# Design review: a nanobody against an AraC-type DNA-binding domain

Target, an AraC-type DNA-binding domain-containing protein from Actinomycetes: MFVDAFGKTPIAYLTMLRVQEMARLLRESDLSVAAVGRCVGWSSRSRATEAFIEHVGLSPSRYRSMRPVVADR

Starting nanobody (VHH): QVQLVESGGGLVQAGGSLRLSCTASGYPVSKYVNAWYRQAPGKERELVAAILIIGITFYADSVKGRFTISRDNTKNTVSLQMDSLKPEDTAVYYCNAEKYYARYGSSDEFWGQGTQVTVSS

Here is the predicted structure of the unmutated complex.
């Protein structure tokens, strides 16, 4: 599928999928933001961080701290 | 001008249900992280539930399985369905909207005035 229900281009849709996977990895691991970005295909930490914030609405560190977790902080 | 207006609070018996609603004006709820916080007397304000821009939800362990956050972009509202209520859920509930700005390293944040939820035993 090359266009979703919102009329997005293939590039914009790919960005959304990468951010969703970043959110999963940040929730499920202790990987750094840079490492998470690389896992989803971004070599630039700043690009990964900007895309994450645009779609999620939180910084990656705030996102990790907000979720209820078994590990205390 | 931004406003958040909560409704749906009140008194309910243990085991009962309430639905809180937060209607936003001045911004689209779809572009913000939306959350419900609560504060009981003598306690710190705590996160109860949140829904991210992409629809991922989070719940405090104490409410997981009993509370459901949802967002209606057409009505510009955020709701908290609270089922199987316990006296420990008694608190003032606040809706919250947050958006992080990487350029400034800070968040823009809006709060409602709060709505009381009282659960009697």
């Amino acid at each position: 599928m090359f266009v979703d229900a919102f009329g997005k281009t293939p590039i914009a849709y790919l960005t959304m999928l990468r951010v969703q996977e970043m959110a999963r990895l940040l929730r499920e691991s202790d990987l750094s933001v840079a490492a998470v970005g690389r896992c989803v295909g971004w070599s630039s930490r700043s690009r990964a961080t900007e895309a994450f914030i645009e779609h999620v609405g939180l910084s990656p560190s705030r996102y990790r701290s907000m979720r209820p977790v078994v590990a205390d902080r | 001008q931004v406003q958040l207006v909560e409704s749906g609070g009140g008194l309910v018996q243990a085991g009962g249900s309430l639905r809180l609603s937060c209607t936003a004006s001045g911004y689209p709820v779809s572009k913000y992280v939306n959350a419900w916080y609560r504060q009981a007397p003598g306690k710190e304000r705590e996160l109860v539930a949140a829904i991210l821009i992409i629809g991922i939800t989070f719940y405090a362990d104490s409410v997981k399985g009993r509370f459901t956050i949802s967002r209606d972009n057409t009505k510009n509202t955020v709701s908290l369905q609270m089922d199987s209520l316990k006296p420990e859920d008694t608190a003032v509930y606040y809706c919250n909207a947050e958006k992080y700005y990487a350029r400034y390293g800070s968040s823009d944040e809006f709060w409602g005035q709060g709505t009381q939820v009282t659960v009697s035993s």

The site centred on the target's loop from Gly57 to Ser59, with helical residues on either side: Ile53 to Val56 before it, and Arg62, Tyr63 and Met66 after. Gln20 and Arg27 lay on another helix. The nanobody met this surface with all three CDRs and some framework. Numbering is sequential along each chain and follows no antibody scheme.

All structures and binding outcomes here were computed, and none was measured. Each design was made from and compared with the reference, the best design up to that point.

## 1. A50Y and E98L

The binder's Ala50, in CDR2, rested against the target's Met66, while Glu98 in CDR3 touched Leu58 and formed a salt bridge with Arg62. Bottom line on A50Y with E98L: poorer predicted binding. No reliable pose emerged. Tyrosine may have been too bulky, and leucine could not pair with arginine, but the two effects were not separated.

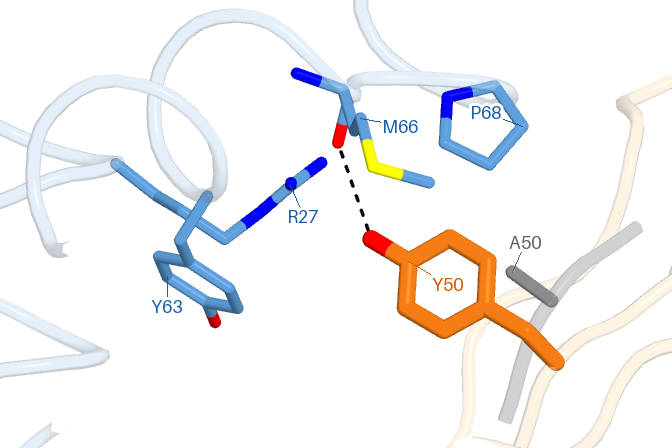
A50Y near the target's Tyr63 and Met66, with the old side chain gray, the new one orange and target residues blue. Each close-up shows one of several predicted models, with close polar atoms joined by dashes; the discussion ignores those that don't recur across predictions.

## 2. Y100W

Tyr100 in CDR3 lay against the target's Ile53, Leu58 and Ser59, with a backbone hydrogen bond to Gly57. Following Y100W, predicted binding was reduced. The complex could not be modelled with confidence; perhaps the broad, rigid indole fitted poorly beside the loop.

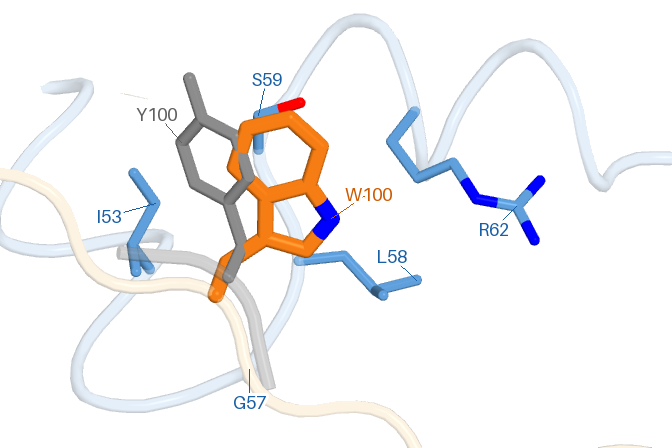
Y100W beside the target's Ile53, Gly57, Leu58 and Ser59.

## 3. K99R and S106G

In CDR3, Lys99 grazed the target's Gly57 and Ser106 made no lasting contact. With K99R and S106G, computed affinity roughly matched the reference. Arg99 only brushed the target's Ile53, Glu54 and Gly57, and Gly106 stayed clear, so small contact changes nearby apparently amounted to little. The starting design remained the reference.

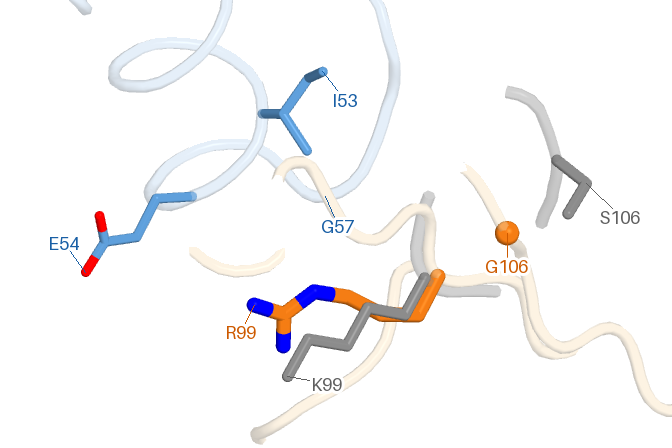
K99R and S106G, shown with the target's Ile53, Glu54 and Gly57.

## 4. F58M

The binder's Phe58, in CDR2, leaned on the target's Arg27 and Tyr63. Bottom line on F58M: improved predicted binding. Methionine kept the Tyr63 contact and gave up Arg27, suggesting that a slimmer hydrophobic chain fitted more comfortably than a ring. This design became the reference.

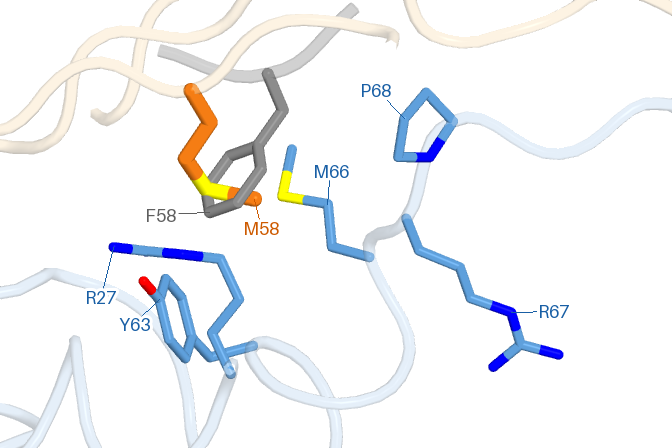
F58M near the target's Arg27, Tyr63 and Met66.

## 5. M58I and K99R

The binder's Met58 touched the target's Tyr63, and Lys99 still skimmed Gly57. Following M58I and K99R, predicted binding was enhanced. Ile58 reached both Tyr63 and Met66, while Arg99 formed a salt bridge with the target's Glu54 and hydrogen-bonded to its backbone. Either could have helped, although K99R had brought no clear gain alongside S106G. Both swaps were carried forward.

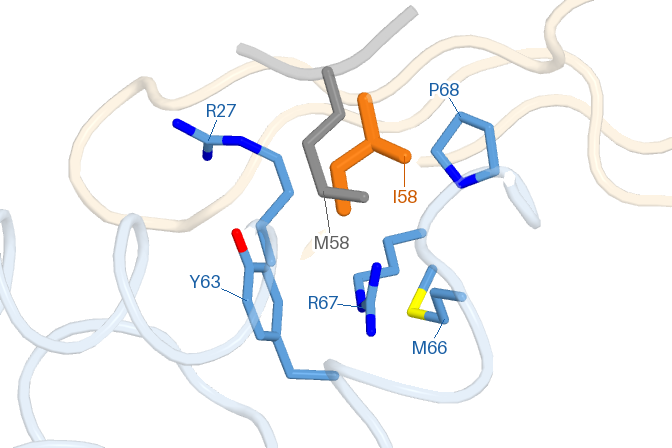
M58I near the target's Tyr63 and Met66.

## 6. V33R

Val33 in CDR1 sat against the target's Gly57 and Leu58. With V33R, computed affinity fell below the reference. Arginine reached Leu58 and Met66 but brought its positive charge close to the target's Arg62, which lost its hydrogen bond to the binder's Tyr37. Repulsion was a likely cause.

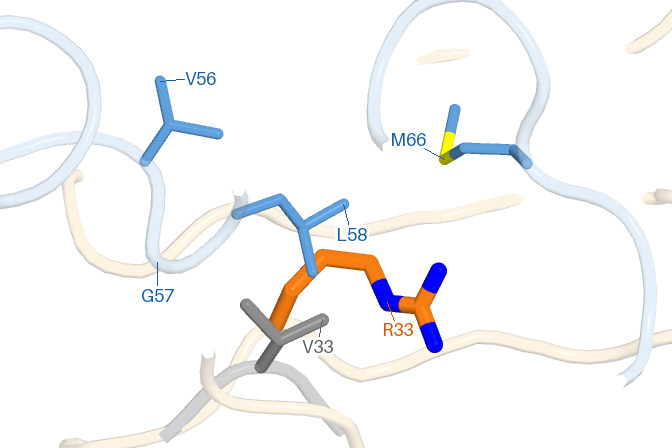
V33R beside the target's Gly57, Leu58 and Met66.

## 7. I53D and R99V

The binder's Ile53, in CDR2, covered the target's His55, Val56 and Gly57 and shared a backbone hydrogen bond with Val56. Arg99 paired with the target's Glu54. Bottom line on I53D with R99V: far poorer predicted binding. No dependable pose was found. Putting a carboxylate into a snug hydrophobic contact could have been costly, as could losing the salt bridge.

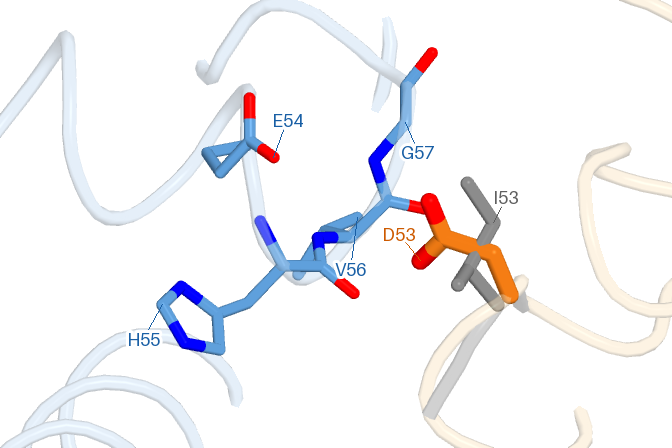
I53D, laid onto the earlier design's pose, beside the target's His55, Val56 and Gly57.

## 8. L52V and Y100E

Leu52 in CDR2 touched the target's Val56 and Tyr63, while Tyr100 lay along its Ile53, Leu58 and Ser59. Following L52V and Y100E, predicted binding was greatly enhanced.

Val52 kept the same partners with a shorter side chain. Glu100 retained the backbone bond to Gly57, lay against Leu58, Ser59 and Arg62, and hydrogen-bonded to the side chain and backbone of Ser59. The binder's framework residue Asp61 also reached the target's Pro68. A closer fit at 52, the new polar contacts, or both might explain the gain. This design became the reference.

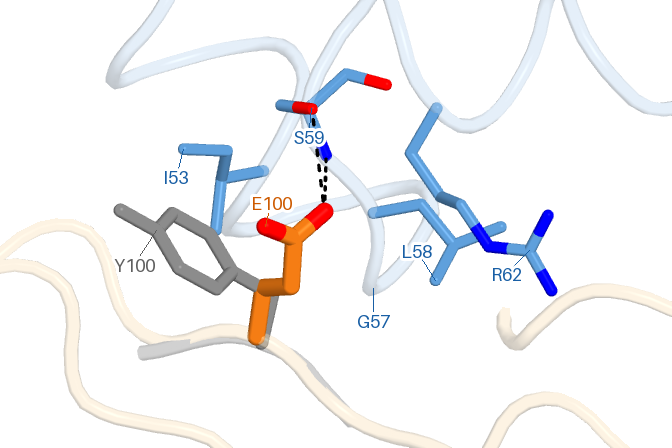
Y100E beside the target's Gly57, Leu58, Ser59 and Arg62.

## 9. I53F and A102L

The binder's Ile53 rested on the target's Val56 and Gly57, and Ala102 in CDR3 touched Glu50. With I53F and A102L, computed affinity dropped relative to the reference. Phe53 added contact with the target's His55, and Leu102 with the target's Ile53, but the backbone hydrogen bond from the binder's Ile54 to His55 disappeared. Extra bulk may have disturbed that pairing.

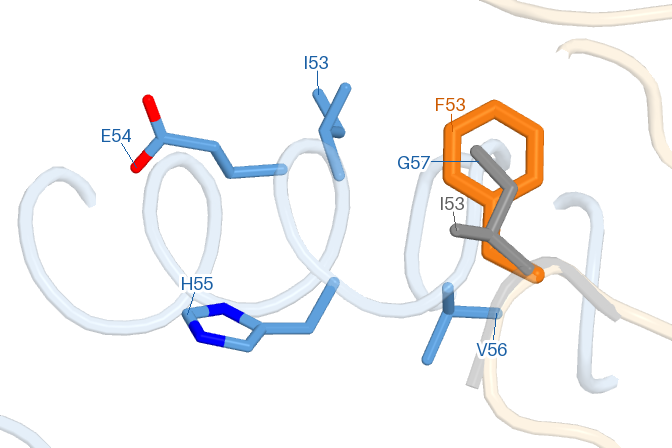
I53F against the target's His55, Val56 and Gly57.

## 10. I58V

The binder's Ile58 spanned the target's Tyr63 and Met66. Bottom line on I58V: predicted binding essentially unaffected. Valine kept only Met66, so a smaller branched hydrophobe seemed sufficient. The reference retained isoleucine.

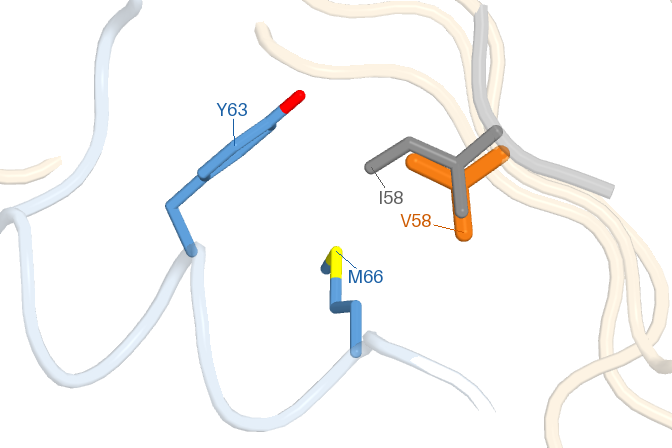
I58V beside the target's Tyr63 and Met66.

## 11. V52S and E100G

Val52 nestled against the target's Val56 and Tyr63, while Glu100 engaged Gly57 to Ser59 and Arg62. Following V52S and E100G, predicted binding was sharply reduced. Ser52 lost Tyr63, and Gly100 kept only the backbone bond to Gly57. Both swaps stripped away side-chain contact, and either could have caused the drop.

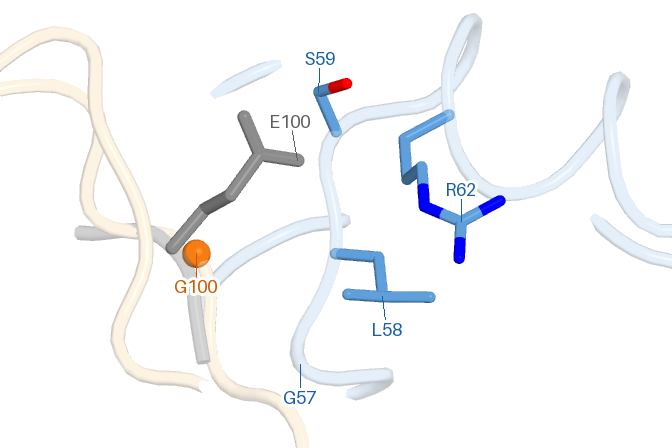
E100G beside the target's Gly57, Leu58, Ser59 and Arg62.

## 12. I54Y and Y59W

In CDR2, Ile54 touched the target's His55 and bonded to its backbone, while Tyr59 grazed Pro68. With I54Y and Y59W, computed affinity decreased against the reference. Tyr54 kept the bond and spread to the target's Met16, Gln20 and Val56. Trp59 still only grazed Pro68, with which the binder's Asp61 lost contact. The contacts offered no clear explanation.

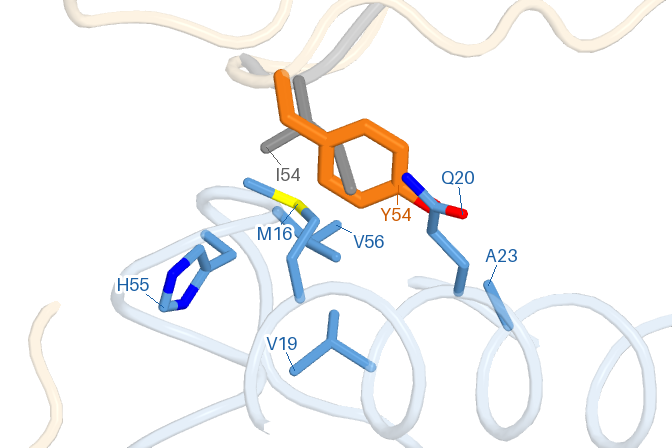
I54Y among the target's Met16, Gln20, His55 and Val56.

## 13. V52Y

Val52 occupied the space beside the target's Val56 and Tyr63. Bottom line on V52Y: far poorer predicted binding. Tyrosine reached Leu58 and Met66 as well, but the binder's Ile58 lost Tyr63 and Met66, and Tyr37 lost its hydrogen bond to the target's Arg62. The ring probably crowded its neighbours off the surface.

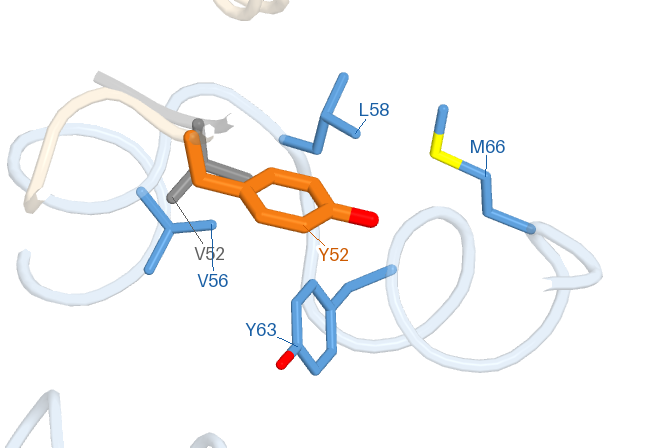
V52Y among the target's Val56, Leu58, Tyr63 and Met66.

## 14. V33I and V52Y

Val33 touched the target's Gly57 and Leu58, and Val52 its Val56 and Tyr63. Following V33I and V52Y, predicted binding was greatly reduced. Ile33 kept its partners, but the pose shifted and Tyr52 extended to Leu58 and Pro68. Glu100 gained a salt bridge with the target's Arg62, while the binder's Tyr37, Leu47 and Ile58 all lost contacts. Tyr52 was the likely cause, given its effect alone.

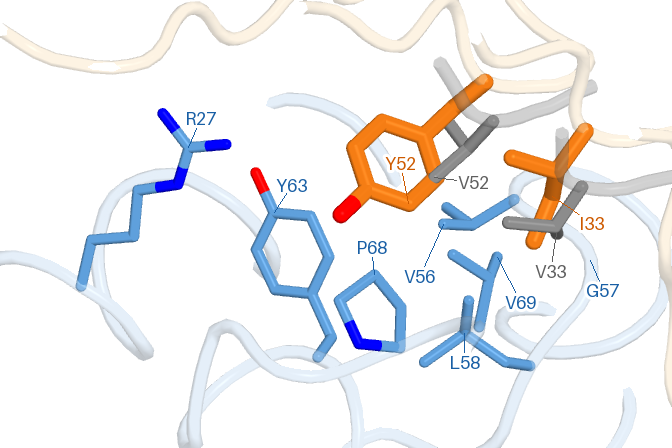
V52Y and V33I near the target's Val56, Gly57, Leu58 and Tyr63.

## 15. E100R

Glu100 hydrogen-bonded to the target's Ser59 and Gly57 and lay against Leu58 and Arg62. With E100R, computed affinity was about level with the reference. Arginine kept the Gly57 backbone bond and touched the target's Ile53 and Leu58, giving up Ser59 and Arg62. Neither the negative charge nor the Ser59 bonds therefore seemed essential, which hinted that Val52 had mattered in design 8. The reference kept glutamate.

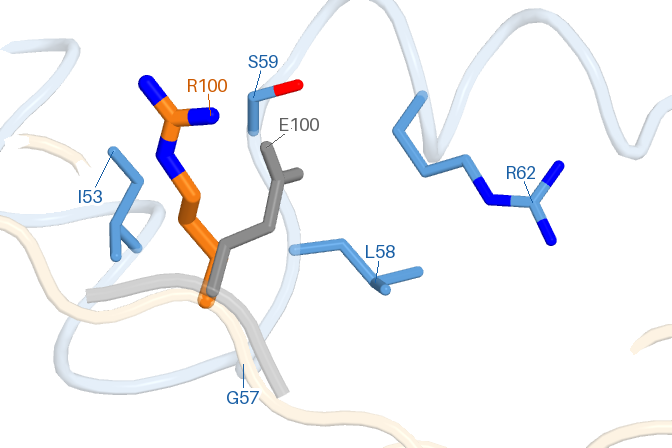
E100R beside the target's Ile53, Gly57, Leu58 and Ser59.

## 16. V52L and Y101S

Val52 met the target's Val56 and Tyr63, and Tyr101 in CDR3 brushed the target's Ile53. Bottom line on V52L with Y101S: much poorer predicted binding. Leucine had the same partners as valine, Ser101 made no stable contact, and the binder's Asp61 left Pro68. The longer chain at 52 may have altered how the binder sat, though Y101S could also have contributed.

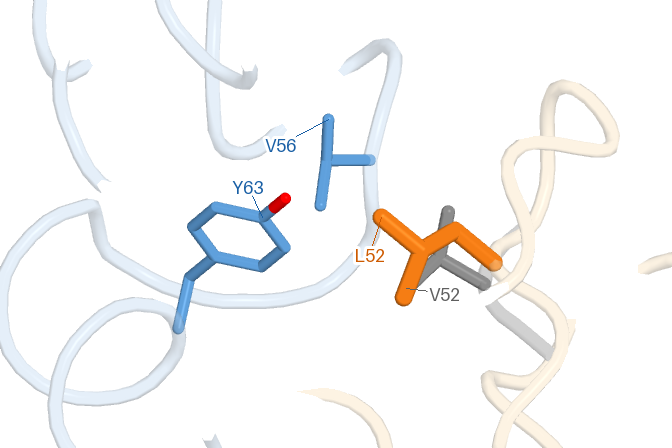
V52L beside the target's Val56 and Tyr63.

## 17. I56G and Y59P

In CDR2, Ile56 lightly touched the target's Ala23, Arg27 and Tyr63, and Tyr59 skimmed Pro68. Following I56G and Y59P, predicted binding was reduced. Gly56 lost those light contacts, while Pro59 stayed marginal. Glycine loosens a backbone and proline constrains it, so the shape of CDR2 may have suffered.

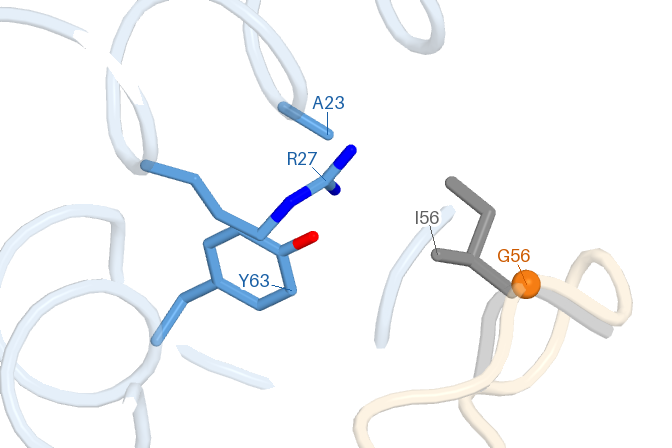
I56G near the target's Ala23, Arg27 and Tyr63.

## 18. V52L and I58F

The binder's Val52 and Ile58 shared the target's Tyr63, also touching Val56 and Met66 respectively. With V52L and I58F, which restored both starting residues, computed affinity fell far below the reference. Leu52 kept valine's partners and Phe58 extended to the target's Arg67 and Pro68, but the binder's Asp61 again lost Pro68. Because Glu100 was still present, it evidently could not sustain the gains with these larger side chains.

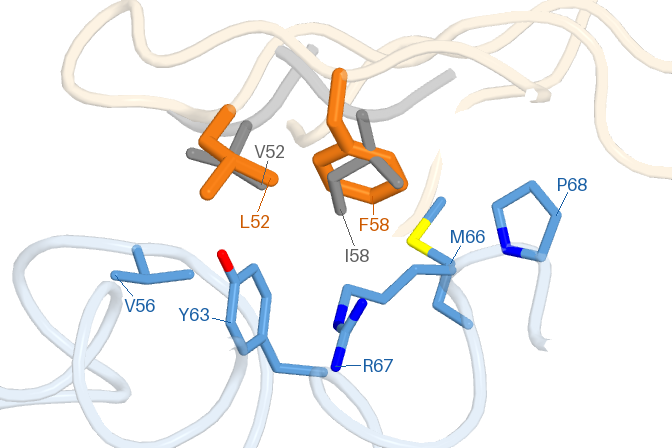
I58F and V52L near the target's Val56, Tyr63, Met66 and Pro68.

## 19. V52Q and Y101W

Val52 rested against the target's Val56 and Tyr63, with Tyr101 at the fringe of the target's Ile53. Bottom line on V52Q with Y101W: far poorer predicted binding. Gln52 kept both partners, Trp101 found no lasting contact, and the binder's Asp61 lost Pro68. A longer, polar side chain plausibly suited this hydrophobic spot badly, although the swap was not tested alone.

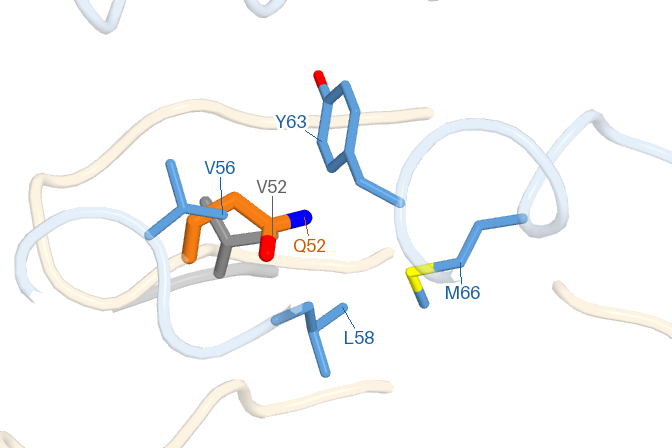
V52Q beside the target's Val56, Leu58, Tyr63 and Met66.

## What the predictions favor

The best design overall was design 8, carrying L52V, F58I, K99R and Y100E relative to the start. Its modelled interface was confident, and its predicted binding far better than the starting nanobody's.

Final sequence: QVQLVESGGGLVQAGGSLRLSCTASGYPVSKYVNAWYRQAPGKERELVAAIVIIGITIYADSVKGRFTISRDNTKNTVSLQMDSLKPEDTAVYYCNAEREYARYGSSDEFWGQGTQVTVSS

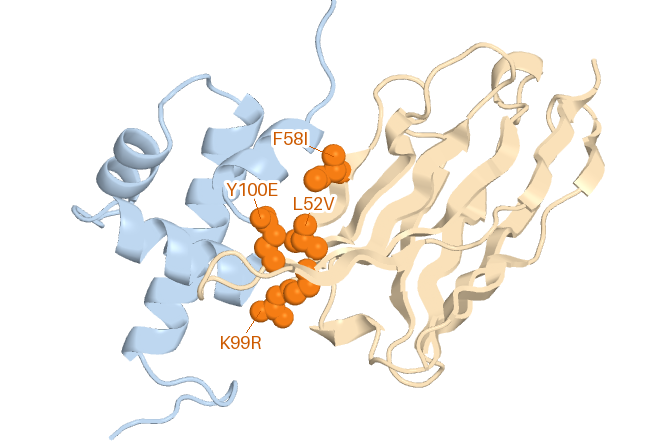
The final complex, with the target pale blue, the binder pale orange and side chains that differ from the start as orange spheres.

The predictions favor compact, branched hydrophobes against the target's Val56, Tyr63 and Met66. Valine at binder position 52 was the clearest preference: every design replacing it fared far worse, though only tyrosine was tested alone. Position 58 accepted isoleucine or valine, and phenylalanine was less favorable than methionine.

Backbone hydrogen bonds appeared to anchor the interface, joining binder positions 53, 54 and 100 to the target's Val56, His55 and Gly57 respectively. Isoleucine served at both 53 and 54. At 100, a flexible glutamate or arginine worked, whereas tryptophan and a design containing glycine did not. Arg99 was retained, but its salt bridge to Glu54 was not among the final contacts.

The target's Arg62 was met by the binder's Tyr37 and Glu98, with Val33 against the nearby loop and Leu47 against Met66. The predictions favor preserving that arrangement and avoiding positive charge at 33, polar residues at 52, and glycine or proline swaps in CDR2, though the last two cautions rest on paired swaps. They also argue against adding aromatic bulk to CDR2, which repeatedly touched more of the target while predicted binding declined.